The target was a luciferase domain-containing protein from Haloprofundus, possibly a single domain of a longer chain.

Target sequence: MSSTTPTREQLVDRLTADASAWPGIEVGPHRFDGSEFTLGSREVGHVHRFGTLDINYPRQLRDALVDEGRTGVHHVVPDSGWTTFRLRTDADLDAARWLLRLSYLYHVATLRRRAEFADVVGAVDVESELDAMEPSPRTRAVFDRVLD

The site combined strand residues R31, H48, T52 and R86, the helical R8, and loop residues T5, P6, T7, F32, D33, R49, F50, H75, V76 and R88. The binder, a 64-residue minibinder, faced it with helices 1 and 3.

Starting binder sequence: SSQENEDADVLEKFLLGLERLFAKGDKKGARDLWEKMRPKAEKMQPSSRKLVEAFIKYYAALIQ

Predicted structure:
């Protein structure tokens, strides 16, 4: 009979399918059959088939997220903006989507003055989306600060 | 499947281990680790075995 527990690969495929629909996102290869999510020349994040999501945030934002237990320091470069999050359950998929979306909104916001991204910027209401995501007050304040 | 998730856990540990050893410049440790991975890969599903081979090929090329 069918399995009721998702595989790491199924969770990764679902995350990738969700993110591929985001305005301006391109999905390309990452080493070892992984997937890399980009917005123009900006890497939004990358994921390995075995369920490891790596995202680079501005350092202050990384620190807030790690301090709040939303993600962890990167497995190789802990003294950086890099984070590592592991997907093992459906609840982890929801958390991974949130983390990747946060990175995406940051990059959309940083590109708001670039004419070539006007369609993307116009399609994504960063403030409304961020409000709906219900970040902690600290994370919201840091998000706003790193955009300045 | 259960075997697929078990393979994924082993693959994650091996990749993270290789990345840490390489970042420290421990080429001997990296070679020792991937030689340990080879017999474990023989019991994995084919797609997982291909990833073990990809890990080894990638890091072997970097430390030649």
């Amino acid at each position: 009979m069918s399995s009721t527990t998702p595989t790491r690969e199924q969770l990764v495929d679902r995350l990738t399918a969700d993110a591929s629909a985001w305005p301006g996102i391109e999905v390309g290869p990452h080493r070892f059959d992984g997937s890399e999510f980009t917005l123009g020349s900006r890497e939004v994040g990358h994921v390995h088939r075995f369920g490891t999501l790596d995202i680079n945030y501005p350092r202050q934002l990384r620190d807030a997220l790690v301090d709040e237990g939303r993600t962890g320091v990167h497995h190789v470069v802990p003294d950086s903006g890099w984070t590592t999050f592991r997907l093992r359950t459906d609840a982890d998929l929801d958390a991974a989507r949130w983390l990747l979306r946060l990175s995406y909104l940051y990059h959309v916001a940083t590109l708001r003055r670039r004419a070539e991204f006007a369609d993307v910027v116009g399609a994504v209401d960063v403030e409304s989306e961020l409000d709906a995501m219900e970040p902690s007050p600290r994370t919201r304040a840091v998000f706003d600060r790193v955009l300045d | 499947s259960s075997q697929e998730n078990e393979d994924a856990d082993v693959l994650e540990k091996f990749l993270l281990g290789l990345e840490r050893l390489f970042a420290k410049g421990d080429k001997k440790g990296a070679r020792d680790l991937w030689e340990k991975m080879r017999p474990k890969a023989e019991k994995m599903q084919p797609s997982s075995r291909k990833l073990v081979e990809a890990f080894i090929k990638y890091y072997a090329a970097l430390i030649q």

Every structure and binding effect described here was computed, and none was measured. Each variant was made from the baseline, the best design up to that point, and compared with it. Edited positions always belong to the binder.

## Variant 1: E4->W + Y59->K

E4, in helix 1, packed against target T7 and lay near the like-charged target E9. Y59, in helix 3, only grazed target R31 and F32. The variant gave a large loss in predicted affinity. It could not be placed reliably on the target. Tryptophan may have been too bulky, or lysine may have disturbed helix 3, but the effects could not be separated.

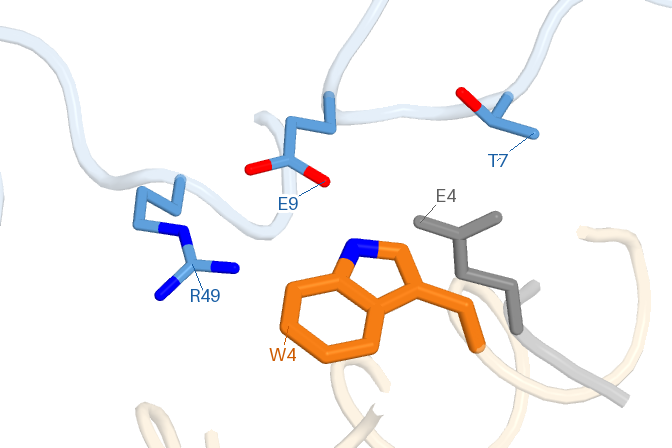
E4->W laid onto the baseline pose near target T7, E9 and R49, with the old side chain gray, the new one orange and target residues blue. These views use one predicted model apiece and draw its polar contacts as dashes; the discussion ignores those that don't recur across predictions.

## Variant 2: L15->I

L15, in helix 1, rested against target F32, H48 and F50. In the model, L15->I seemed to hurt binding severely. No dependable binding arrangement emerged. Isoleucine is as hydrophobic as leucine but branches closer to the backbone, so it may have filled this aromatic patch poorly.

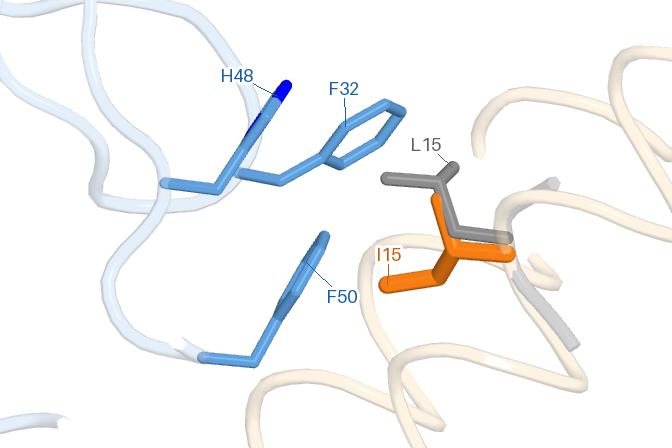
L15->I with target F32, H48 and F50.

## Variant 3: E12->L + L16->P

In helix 1, E12 packed against target F50 and R86, hydrogen-bonded to T52 and formed salt bridges with R86 and R88. Binder L16 lay against target H75. The resulting design was predicted to be a far looser binder than the baseline. Its position on the target was uncertain. Leucine cannot pair with arginines and proline tends to break helices, so either edit could have been responsible.

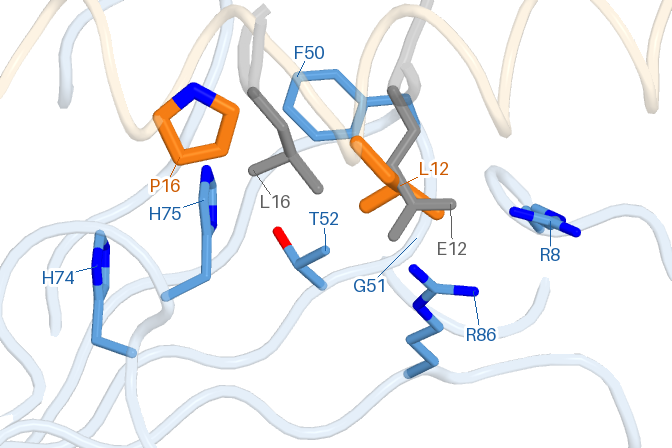
E12->L + L16->P with target residues including F50, T52, H75 and R86.

## Variant 4: F55->Y

F55, in helix 3, packed against target F32. F55->Y sharply impaired modelled binding. The complex was too uncertain for contacts to be read. Tyrosine adds only a hydroxyl, which suggested that this spot had little room or no partner for a polar group.

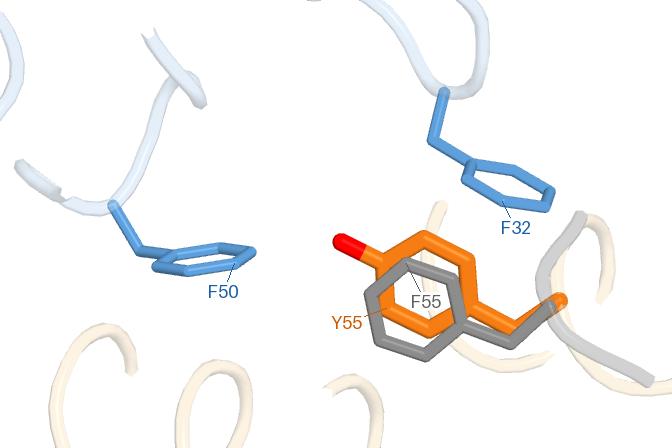
F55->Y with target F32 and F50.

## Variant 5: N5->M + E19->Q

N5, in helix 1, hydrogen-bonded to the backbone of target P6 and R8 and to the R8 side chain, and packed against T7 and R8. Further along, binder E19 formed a salt bridge with target R31 and both touched and hydrogen-bonded to H75. In silico, the pair was expected to lower affinity greatly. No reliable pose was found. Methionine lacks asparagine's hydrogen-bonding amide and glutamine lacks glutamate's charge, so both ends of the contact surface may have loosened.

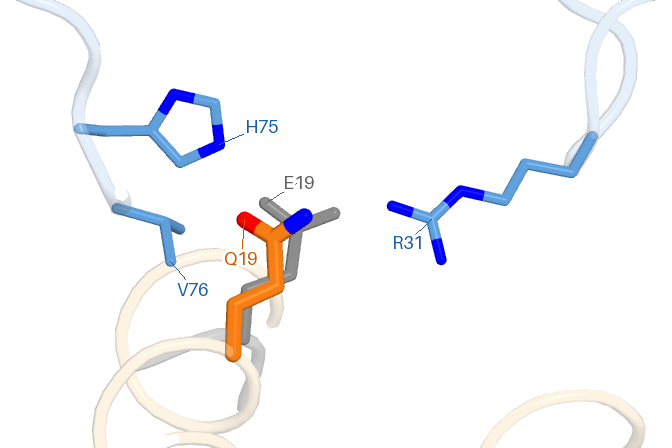
E19->Q laid onto the baseline pose near target R31, H75 and V76.

## Variant 6: L15->Y + L16->I

These helix 1 neighbors touched target F32, H48 and F50 (from L15) and target H75 (from L16). The variant gave a gain in predicted affinity and became the baseline.

Y15 kept the leucine's contacts, reached target H75 and hydrogen-bonded to target R31 and H48, while I16 still lay against H75. Hydrogen bonds from binder E12 to target T52 and from binder E19 to target H75 were lost. Tyrosine plausibly suited the site by offering a ring to the aromatic residues and a hydroxyl to the polar ones, although neither edit was tested alone.

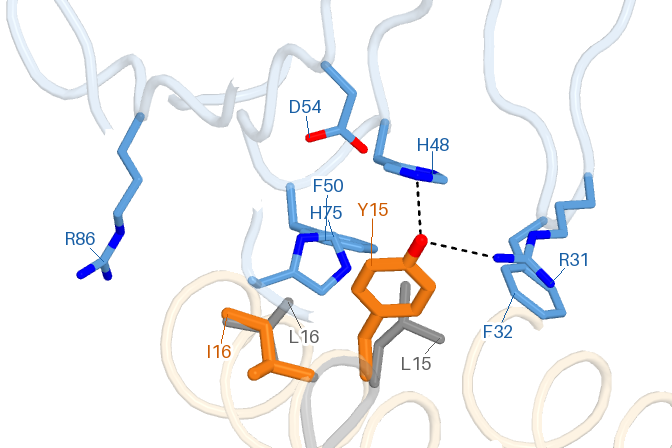
L15->Y + L16->I with target residues including R31, F32, H48, F50 and H75.

## Variant 7: N5->Q + L51->K

N5 held the backbone of target P6 and R8, and L51, in helix 3, packed against target F32 and D33. Together the edits seemed very harmful to predicted binding. The binder had no well-defined placement. Glutamine may have overshot the backbone groups that asparagine reached, or lysine may have put a charge against target F32.

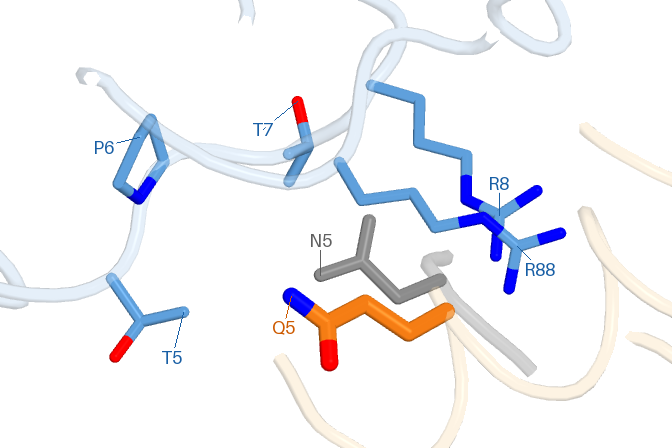
N5->Q with target T5, P6, T7, R8 and R88.

## Variant 8: D9->E + E19->F

In helix 1, D9 formed a salt bridge with target R8, while E19 formed one with target R31 and packed against H75. The resulting binder was modelled as much looser than the baseline.

E9 of the binder hardly reached target R8, and F19 lay against target V77 instead of its former partners. Binder E12 picked up target R8 but left F50. Binder Y15 gained a hydrogen bond to target D54 but left H75, and N5 lost its bond to target P6. Giving up both original salt bridges probably let the helix shift.

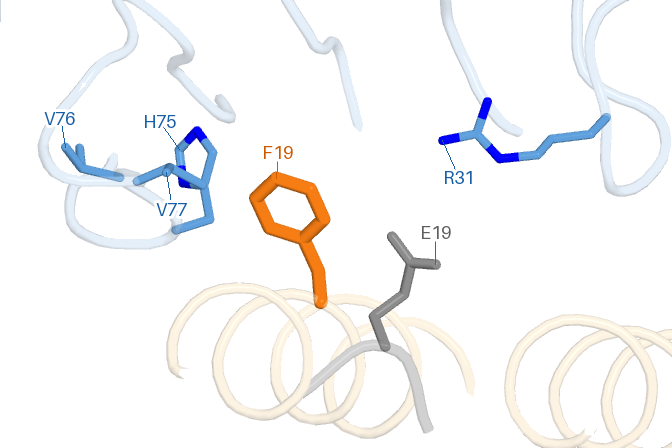
E19->F with target R31, H75, V76 and V77.

## Variant 9: N5->H + R20->E

N5 bonded to the backbone of target P6 and R8, and R20, also in helix 1, to that of target H75. This pair strongly impaired computed binding.

H5 kept the P6 bond and the packing on target T7 and R8, but bonded to the R8 side chain in place of its backbone. E20 only brushed target H75 and V76. The lost backbone bonds may explain the drop, since glutamate cannot donate a hydrogen bond as arginine does.

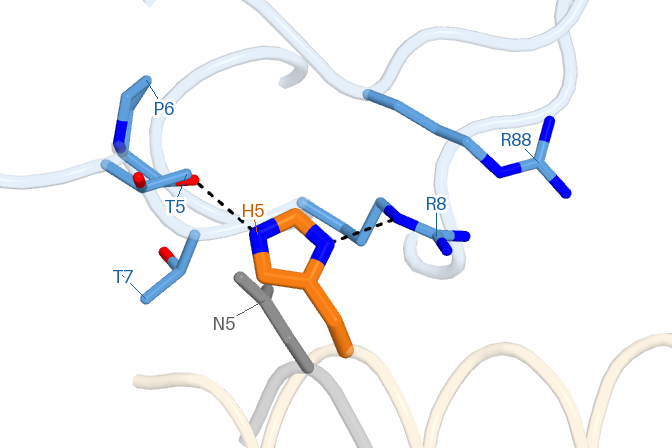
N5->H with target T5, P6, T7, R8 and R88.

## Variant 10: D9->Y + Y15->E

D9 paired with target R8. Y15 hydrogen-bonded to target R31 and H48 and packed against F32, H48, F50 and H75. In silico, these edits lowered affinity by a wide margin. The model settled on no trustworthy complex. Likely causes were the missing charge at position 9, an acid replacing the ring in the aromatic patch, or both.

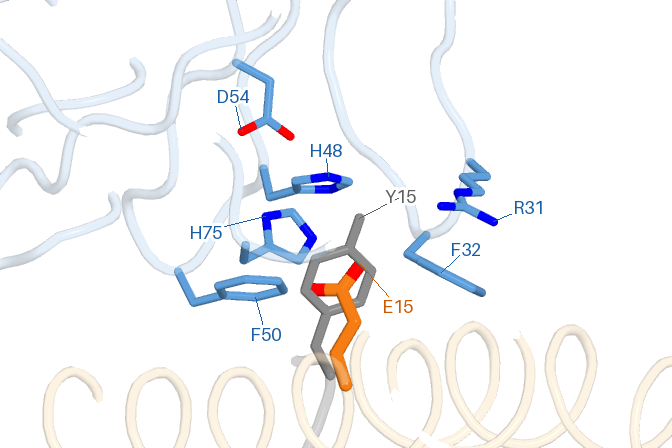
Y15->E laid onto the baseline pose near target R31, F32, H48, F50, D54 and H75.

## Variant 11: F55->R

In this baseline, F55 packed against both target F32 and F50. The variant showed a large loss in predicted affinity. It could not be docked with confidence. As with tyrosine, a polar group seemed unwelcome here, and burying a charge beside phenylalanines would be especially costly.

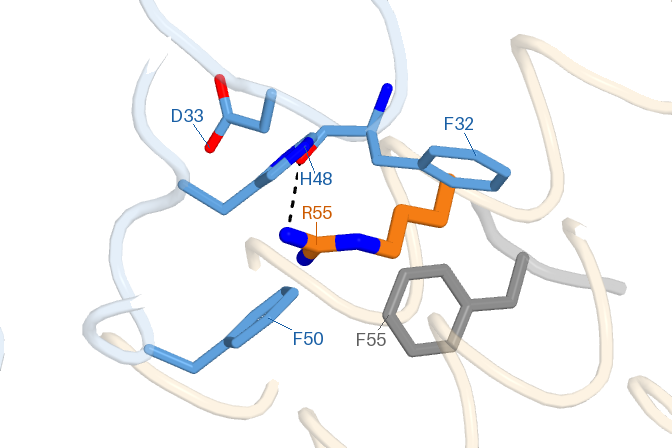
F55->R with target F32, D33, H48 and F50.

## Variant 12: E4->N + E12->D

E4 touched target T7, close to the like charge of target E9. Binder E12 packed against target F50 and R86 and formed a salt bridge with R86. The pair seemed to hurt modelled binding.

N4 still touched T7, without the charge repulsion. D12 kept F50 and the salt bridge and gained a hydrogen bond to target T52, but no longer packed against R86. The shorter acid may have fitted less snugly, though the contacts did not clearly account for the loss.

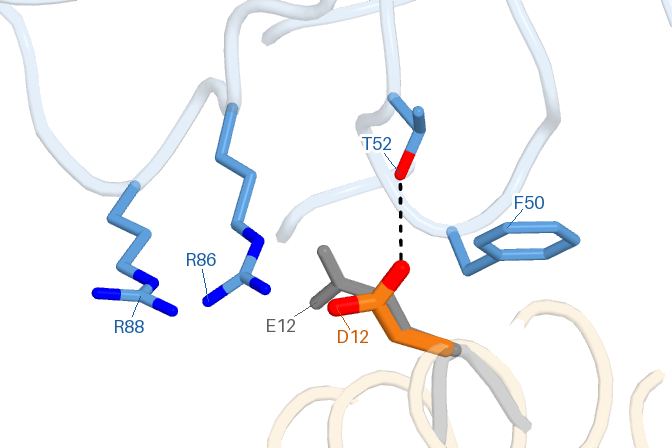
E12->D with target F50, T52, R86 and R88.

## Variant 13: A8->P

A8, in helix 1, sat against target R8 and F50. With A8->P, the design was predicted to bind far more loosely than the baseline. No credible pose remained. Proline lacks the backbone NH that a helix needs, and probably distorted the stretch carrying binder N5, D9 and E12.

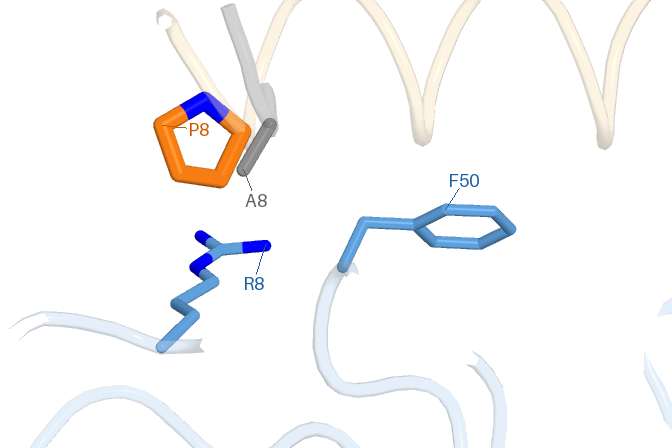
A8->P with target R8 and F50.

## Variant 14: L51->M

L51 packed against target F32 and D33. L51->M left predicted binding about where it was, and was not carried forward. M51 lay against target R49 instead. Elsewhere, binder E12 regained its bond to target T52 and binder E19 touched target V76. The flexible methionine apparently traded one set of contacts for another of similar value.

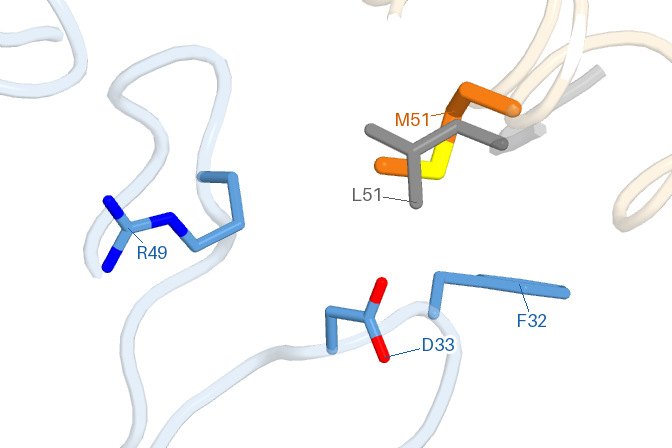
L51->M with target F32, D33 and R49.

## Variant 15: F55->M

F55 lay against the rings of target F32 and F50. In silico, F55->M was expected to raise affinity, and the variant became the baseline.

M55 touched the same residues, so the contacts alone did not explain the gain. Methionine is nonpolar, unlike the tyrosine and arginine tried here, and more flexible than phenylalanine. It may therefore have settled against the rings with less strain.

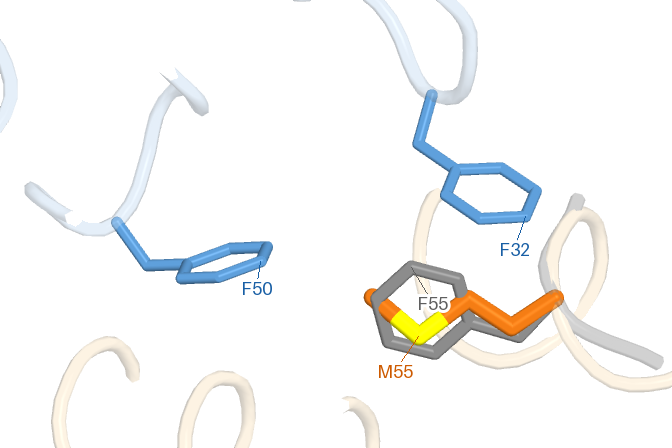
F55->M with target F32 and F50.

## Variant 16: E19->P

E19 formed a salt bridge with target R31 and packed against H75 and V76. The variant gave a loss in predicted affinity.

P19 kept only V76. Binder Y15 lost its bond to target R31 while gaining contacts with T52 and D54, and binder S48 bonded to target R49. Binder N5 and E12 let go of target P6 and F50, respectively. The missing charge, perhaps with some helix distortion, seemed to have shifted the interface.

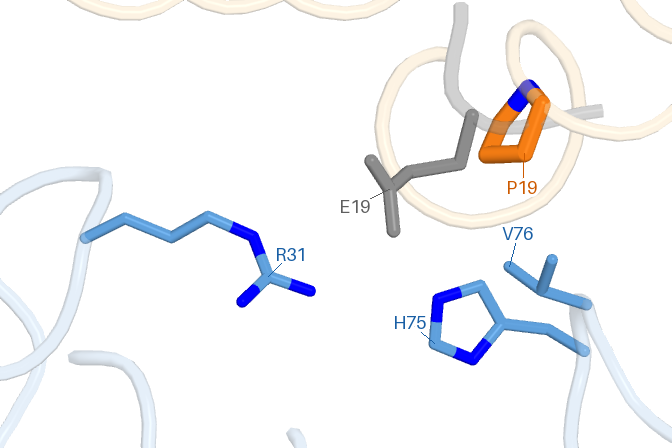
E19->P with target R31, H75 and V76.

## Variant 17: E19->N + E35->A

E19 paired with target R31 and touched H75 and V76, whereas E35, in helix 2, had no lasting target contact. These edits seemed to hurt computed binding.

N19 kept the packing and hydrogen-bonded to target H75, and A35 made no steady contact either. The salt bridge was gone, and binder Y15 again lost its bond to target R31. Glutamate may have held that arginine in place for the tyrosine, although an indirect effect of E35->A could not be excluded.

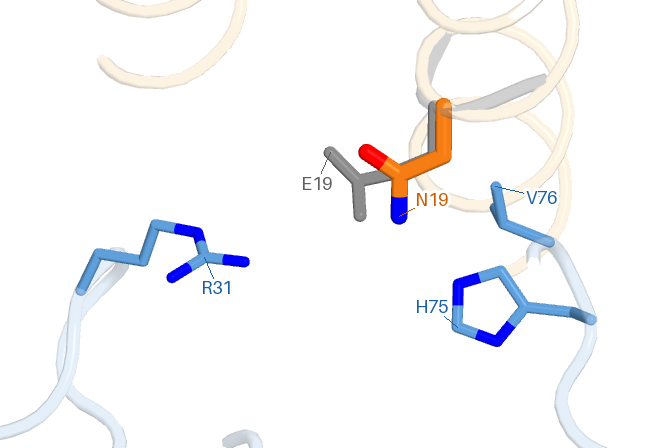
E19->N with target R31, H75 and V76.

## Variant 18: E4->I + A8->W

E4 touched target T7, and A8 sat against target R8 and F50. The resulting binder was predicted to be far looser than the baseline.

I4 made no stable contact, while W8 spread across target R8, E9, R49 and F50. Binder E12, K50 and A54 gained contacts with target R8, D33 and F32, respectively. However, binder N5 lost its backbone bonds to target P6 and R8, and binder L11 left target F50. The large ring probably wedged helix 1 out of position, at a cost the added contacts did not repay.

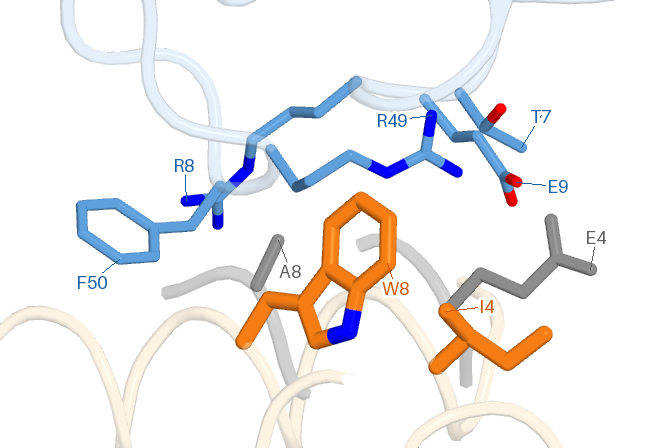
E4->I + A8->W with target T7, R8, E9, R49 and F50.

## Variant 19: E6->A

E6, in helix 1, had no persistent contact with the target. E6->A barely moved modelled binding, and the baseline was kept. A6 likewise stayed clear of the target, consistent with a position outside the interface.

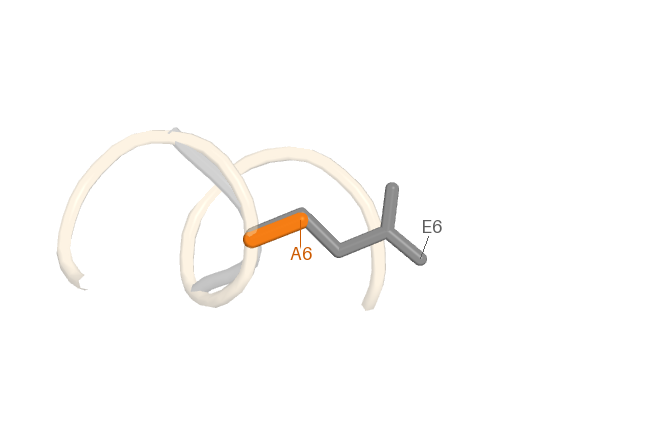
E6->A, with no target residue close enough to be drawn.

## The resulting design and what the target favored

The best design was variant 15, carrying L15->Y + L16->I + F55->M. It was predicted to bind far better than the starting design, with a confidently modelled interface.

Final binder sequence: SSQENEDADVLEKFYIGLERLFAKGDKKGARDLWEKMRPKAEKMQPSSRKLVEAMIKYYAALIQ

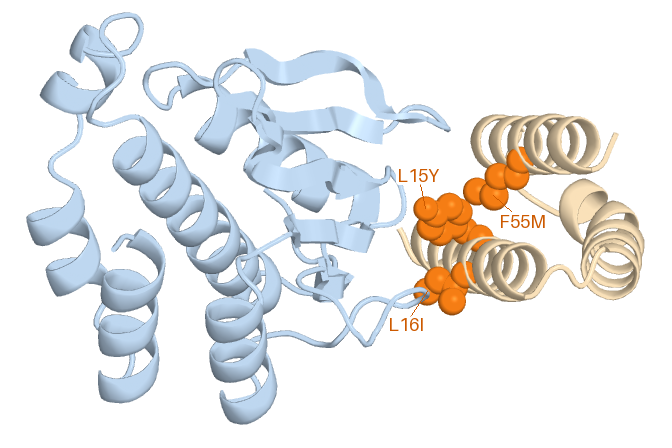
The final complex, with the target pale blue, the binder pale orange and the side chains that differ from the start as orange spheres.

The predictions favored nonpolar packing around target F32 and F50, supplied by binder A8, L11, Y15, L51, M55, Y58 and Y59. Tyrosine at position 15 also hydrogen-bonded to target R31 and H48, and was favored together with isoleucine at 16 against target H75. Position 55 did best with flexible, nonpolar methionine, position 51 accepted leucine or methionine, and position 8 appeared to need a small, helix-friendly residue.

Around that patch, the models favored acids facing the target's arginines: binder D9 with R8, E12 with R86 and R88, and E19 with R31. They also favored keeping binder N5 against the backbone of target P6 and R8. Much of this evidence came from paired edits, so the individual contributions remained uncertain.

The predictions argued against proline in helix 1, isoleucine at 15, and polar or charged groups at 55. Less directly, they argued against bulk at 8 and against removing the acids at 9, 12 and 19 or changing their length, even where new contacts appeared in exchange.